# Mutating a minibinder against DNA polymerase III subunit beta

The target was DNA polymerase III subunit beta from Eubacteriales.

Target sequence: MSINKLLLTPNEQIALKEAKKLLKSKFPVQELMVFGSVARGKATEESDLDLLVITRRPVSHVEKHAMSDLVFEINLSNGTNISILVVDRDTWKTGLWSVLPLYQEVVRDGISL

Starting binder sequence: MSEEDREILYIYYKFMKKYMNAGDMKRLDEYFKSFEKFVDPDNPEMKEAKEIMKKEYEEAKKR

All structures and binding outcomes described here were predicted by computation, and none was measured.

## Candidate 1: E7D+Y12I

The E7D+Y12I variant was predicted to bind far less strongly than the starting design, which remained the incumbent. In helix 1 of the binder, E7 had formed a salt bridge with target K64 and rested against target W97, while Y12 had touched target L100. The variant could not be placed reliably on the target. Aspartate keeps the charge of glutamate but shortens its reach, and isoleucine replaces a broad ring with a short, branched chain. Either mutation, or both, could have been responsible.

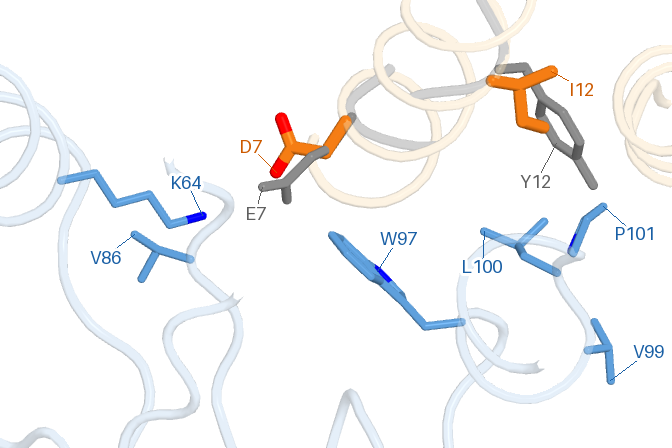
E7D+Y12I, with old side chains in gray, new ones in orange and target residues, including K64, W97 and L100, in blue. The close-ups each come from a single predicted structure, whose polar contacts are dashed; the text goes by what most predictions agree on, which may be fewer bonds.

## Candidate 2: E4A

Consider E4A, which improved predicted binding and gave a new incumbent. Binder E4, in helix 1, had lain against target L96, whereas alanine made no lasting contact. Elsewhere, binder I8 reached target V99, binder Y12 gained a hydrogen bond to the V99 backbone, and binder K14 moved its hydrogen bond from target S83 to the backbone of target I84. Binder Y19 lost its hold on target E105. Removing a charge beside a leucine may have let the helix settle more favorably.

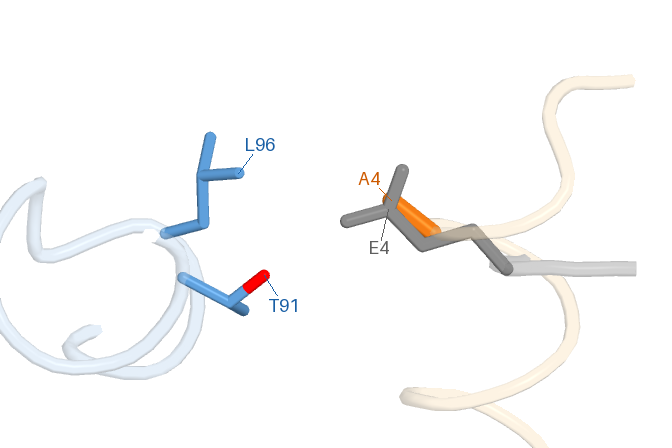
E4A, shown with target residues T91 and L96.

## Candidate 3: K18Q

Binding was computed for K18Q, which hurt it severely, so the incumbent stood. Binder K18, in helix 1, had made a salt bridge with target D50, and with glutamine no dependable binding arrangement emerged. Glutamine can donate hydrogen bonds but has no charge to complement a carboxylate, which suggested that the ion pair was an important anchor.

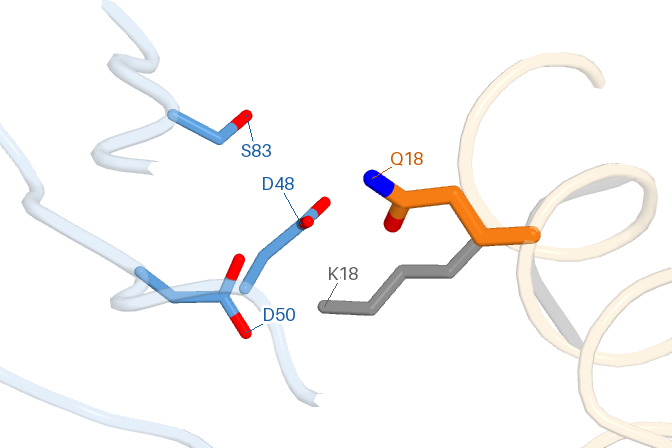
K18Q laid onto the incumbent's pose, with target D48, D50 and S83.

## Candidate 4: F15Y

Following F15Y, the modelled complex was about as stable as before, and the mutation was not kept. Binder F15, in helix 1, had nestled against target F35 and L102, while tyrosine retained only L102. The site appeared to tolerate a hydroxyl on the ring without gaining anything from the added polarity.

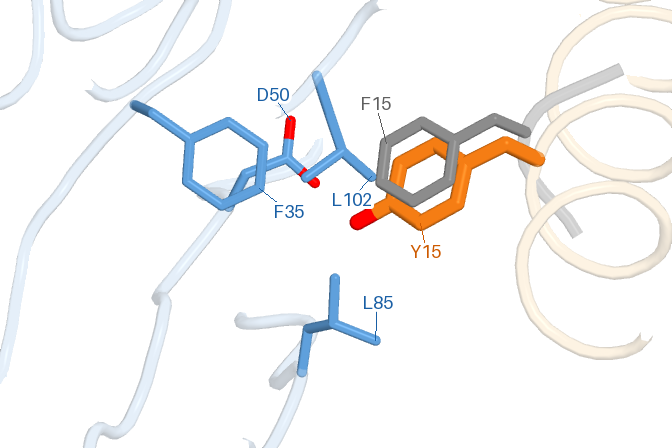
F15Y among target residues F35, D50, L85 and L102.

## Candidate 5: F38A

As for F38A, the binder ended up with far worse predicted binding, and phenylalanine was retained. From helix 2, binder F38 had pressed against target V99, and the alanine variant had no well-defined position on the target. A methyl group cannot fill the space of a phenyl ring, so the mutation probably removed hydrophobic contact and may also have loosened the packing between the binder's own helices.

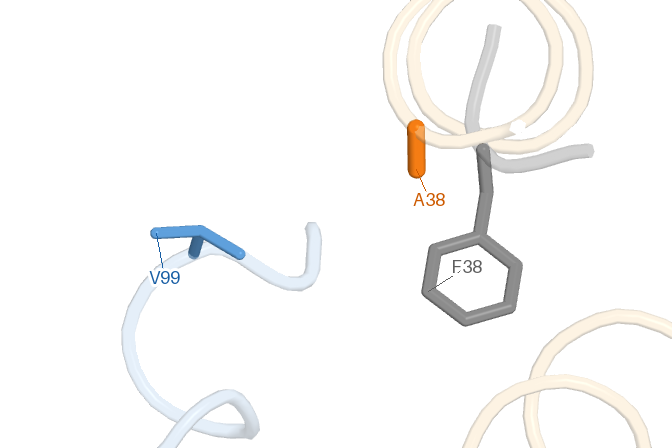
F38A beside target V99.

## Candidate 6: S34I

S34I made the binder far worse at engaging the target in the prediction, and it was discarded. Binder S34, in helix 2, had touched target P101 and hydrogen-bonded to the backbone of target V99. No reliable complex was obtained with isoleucine. Its side chain cannot make that bond, but the likelier difficulty was its branched bulk where the helix ran close to the target loop.

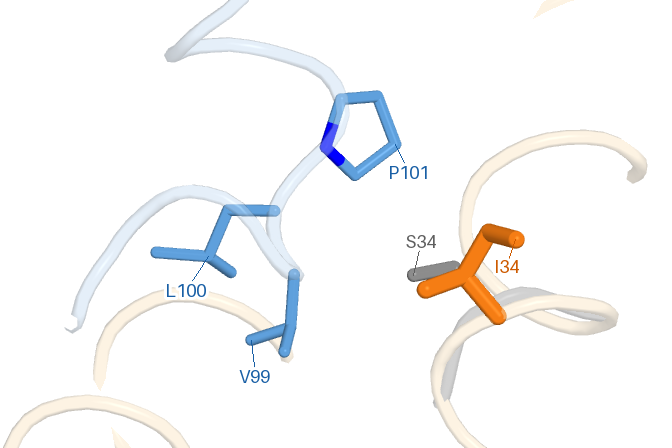
S34I superposed on the incumbent's pose, with target V99, L100 and P101.

## Candidate 7: E30R

The E30R variant seemed, as modelled, to bind about as strongly as the incumbent and did not replace it. Both side chains at this helix 2 position leaned on target P101, and arginine also brought a positive charge near target R108. Since reversing the charge mattered little, the contact probably relied on the hydrocarbon stem that both residues share.

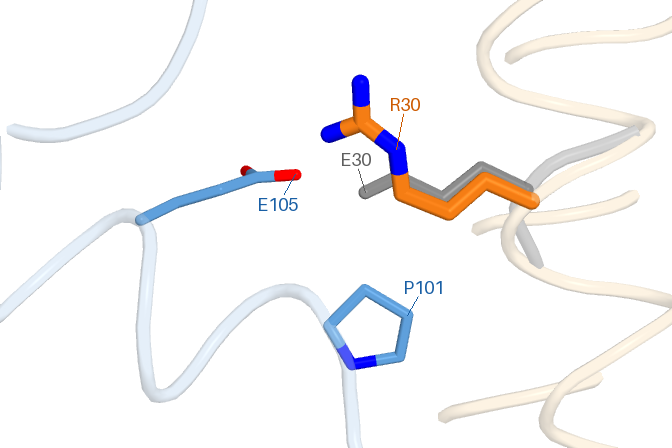
E30R near target P101 and E105.

## Candidate 8: Y12F

Next came Y12F, which strengthened predicted binding and was carried forward. Binder Y12, in helix 1, had contacted target L100 and donated a hydrogen bond to the backbone of target V99. Phenylalanine gave up that bond and lay against both residues. Binder S34 also lost its bond to the same backbone, while binder K18 gained contact with target D48. This nonpolar stretch of loop apparently favored close hydrophobic packing over those hydrogen bonds.

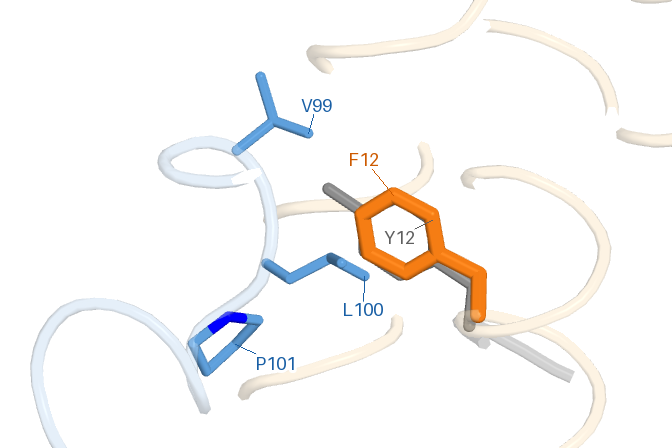
Y12F alongside target V99, L100 and P101.

## Candidate 9: K14R+R27K

Binding was evaluated for K14R+R27K, which was predicted to help, and this variant became the incumbent. In helix 1, binder R14 kept the lysine's hydrogen bond to the backbone of target I84 and added one to target S83. In helix 2, binder K27 behaved like the arginine before it, pairing with target E105 while sitting near the like charge of target R40. Binder K18 lost its contact with target D48.

Arginine's branched head can donate hydrogen bonds in several directions, which plausibly suited the target strand. Neither mutation was tested alone, however, so the gain could be assigned only to the pair.

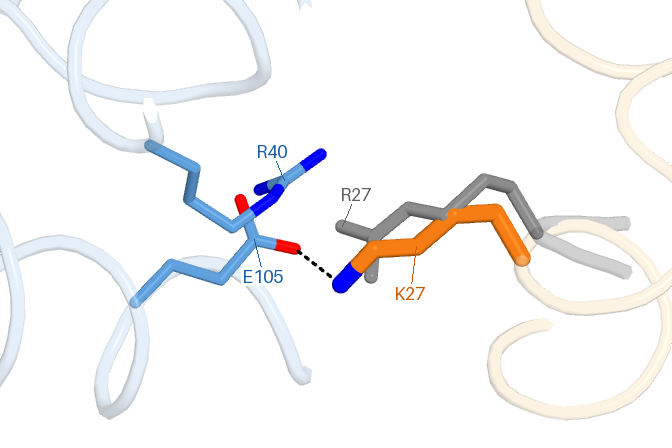
R27K with target residues R40 and E105.

## Candidate 10: I11V+K61R

After I11V+K61R, the computed stability of the complex was essentially unchanged, and neither mutation was adopted. In helix 1 of the binder, V11 met target L85, W97 and L100 just as isoleucine had, suggesting that this hydrophobic patch could accept a slightly smaller side chain. Binder position 61, in helix 3, had no persistent contact with the target as either lysine or arginine.

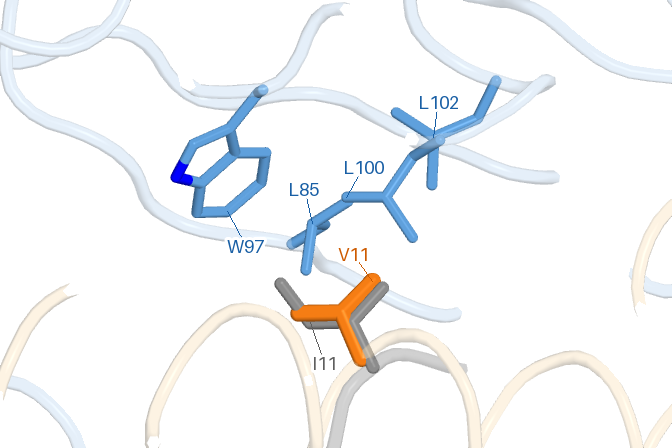
I11V among target L85, W97, L100 and L102.

## Candidate 11: K27M

With K27M, the binder was expected to bind worse, so lysine stayed. Methionine at this helix 2 position still touched target E105 but could not form the salt bridge. The like-charge approaches of binder K27 to target R40 and of binder E30 to target E105 both disappeared. The salt bridge therefore seemed to be worth more than the relief of those repulsions.

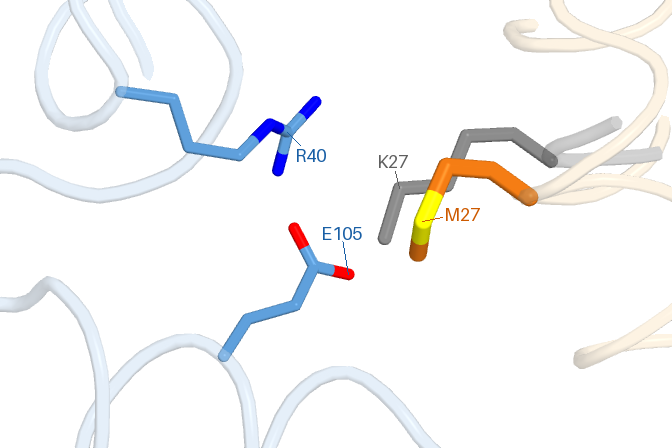
K27M near target R40 and E105.

## Candidate 12: D5E

D5E made no appreciable difference to predicted binding and was left out. Neither acid at this helix 1 position of the binder held a steady contact with the target, and the mutation lengthened the side chain without altering its charge. Binder I8 picked up a contact with target L96, with no evident benefit.

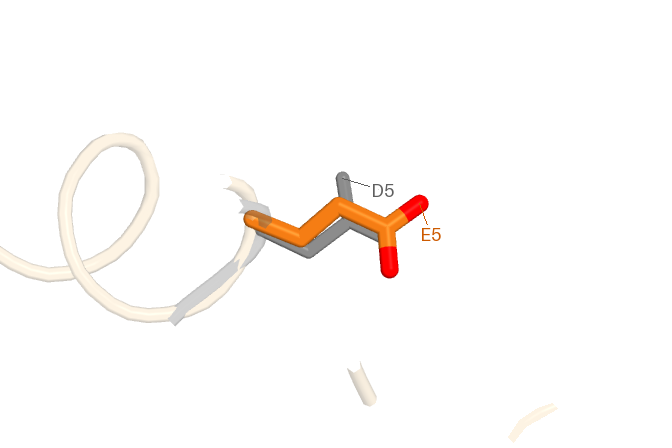
D5E on the binder, with no target residue close enough to be drawn.

## Candidate 13: F15Y

Made on the updated incumbent, the F15Y variant again appeared in the model to bind about as strongly as its parent, and F15 stayed. This time the binder's phenylalanine had contacted target L85 as well as F35 and L102, yet tyrosine once more kept only L102. The contacts did not explain why this loss cost so little, though keeping an aromatic ring may have been enough.

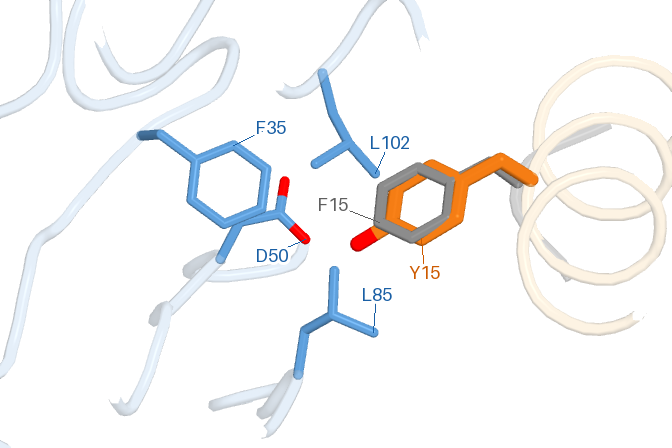
F15Y with target F35, D50, L85 and L102 around it.

## Candidate 14: A22K

Consider A22K, which left predicted binding much as it was and was not retained. Binder A22, in helix 1, had made no consistent contact, and lysine only grazed target E46, S47 and D48. A positive charge near acidic residues can look promising, but a flexible lysine at the rim of an interface may remain mostly in water, and no salt bridge appeared.

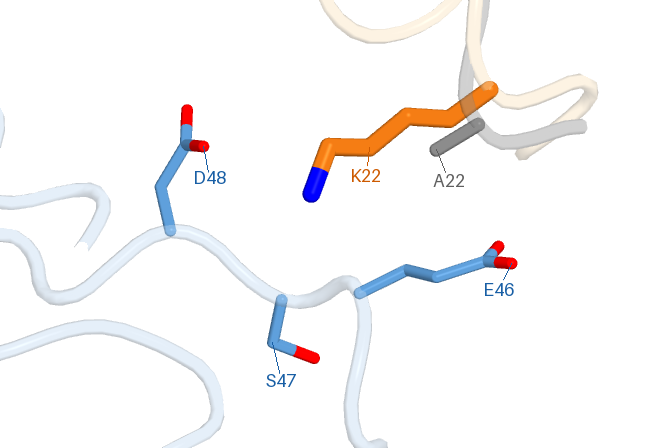
A22K near target E46, S47 and D48.

## Candidate 15: K27F

Binding was modelled for K27F, which weakened it greatly, and the incumbent was kept. Binder K27 had paired with target E105 close to target R40, whereas the phenylalanine variant found no convincing placement. Like methionine, phenylalanine removed the positive charge from this helix 2 site. Its rigid ring may have been harder still to accommodate among charged neighbors.

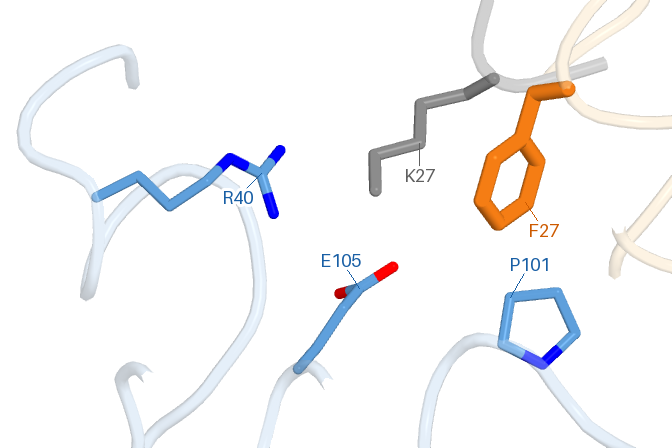
K27F laid onto the incumbent's pose, with target R40, P101 and E105.

## Candidate 16: Y19R

Following Y19R, the complex was predicted to be far less stable, and the mutation was rejected. Binder Y19, in helix 1, had only brushed target E105, yet the arginine variant could not be positioned with confidence. So slight a contact did not account for the result. The ring may have supported the binder's own fold, or the added charge may have been unwelcome next to binder K18.

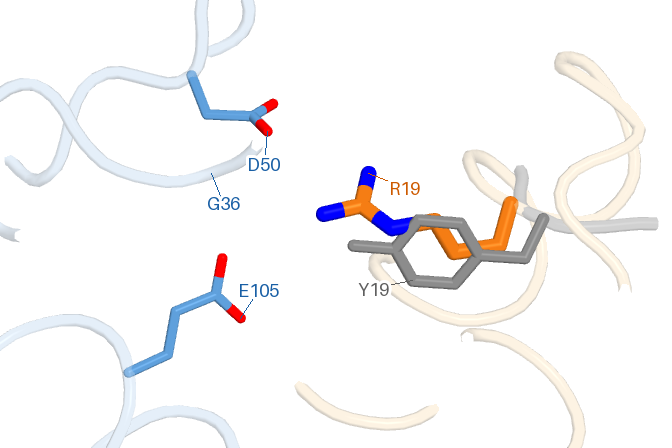
Y19R with target G36, D50 and E105.

## Candidate 17: I8V+S34A

As for I8V+S34A, the binder ended up with about the same predicted affinity, and the pair was not adopted. In helix 1, binder I8 had touched target W97, V99 and L100, while the shorter valine reached only L100. In helix 2, binder A34 preserved the serine's contact with target P101. Although the two effects could not be separated, the contrast with S34I suggested that small size mattered more than a hydroxyl at position 34.

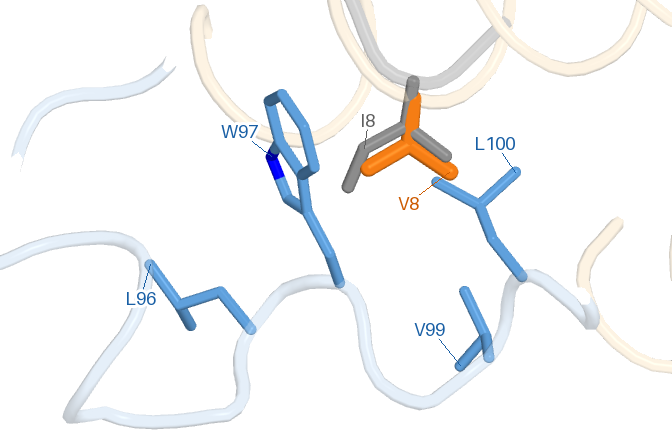
I8V beside target L96, W97, V99 and L100.

## The final design and what the target wants

The best design was candidate 9, which carried E4A+Y12F+K14R+R27K. It had a confidently modelled interface and was predicted to bind far better than the starting design.

Final binder sequence: MSEADREILYIFYRFMKKYMNAGDMKKLDEYFKSFEKFVDPDNPEMKEAKEIMKKEYEEAKKR

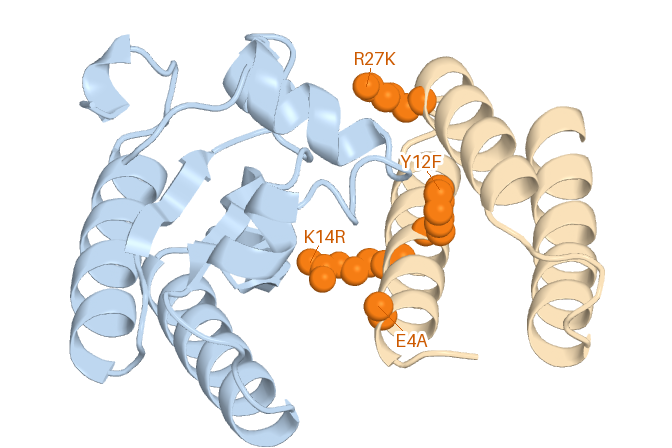
The final complex, with the target in pale blue, the binder in pale orange and the side chains that differ from the start as orange spheres.

The predictions favored a hydrophobic binder face against the target loop from W97 to L102 and the nearby target F35 and L85. Binder I8, I11, F12 and F15 supplied it from helix 1, and Y31 and F38 from helix 2, with Y31 also hydrogen-bonding to the backbone of target L102. Phenylalanine was preferred to tyrosine at binder position 12, and alanine to glutamate at 4. Either ring served at 15, and valine at 8 or 11 was tolerated in paired mutations. Position 34 appeared to need a small side chain.

Around that face, the predictions favored binder lysines at 18 and 27, opposite target D50 and E105. The best design also paired binder E7 with target K64 and bonded binder R14 to target S83 and I84, although neither position was varied alone. The models argued against removing the charge at binder position 18 or 27, adding branched bulk at 34, cutting F38 back to alanine, replacing Y19 with arginine, or combining E7D with Y12I.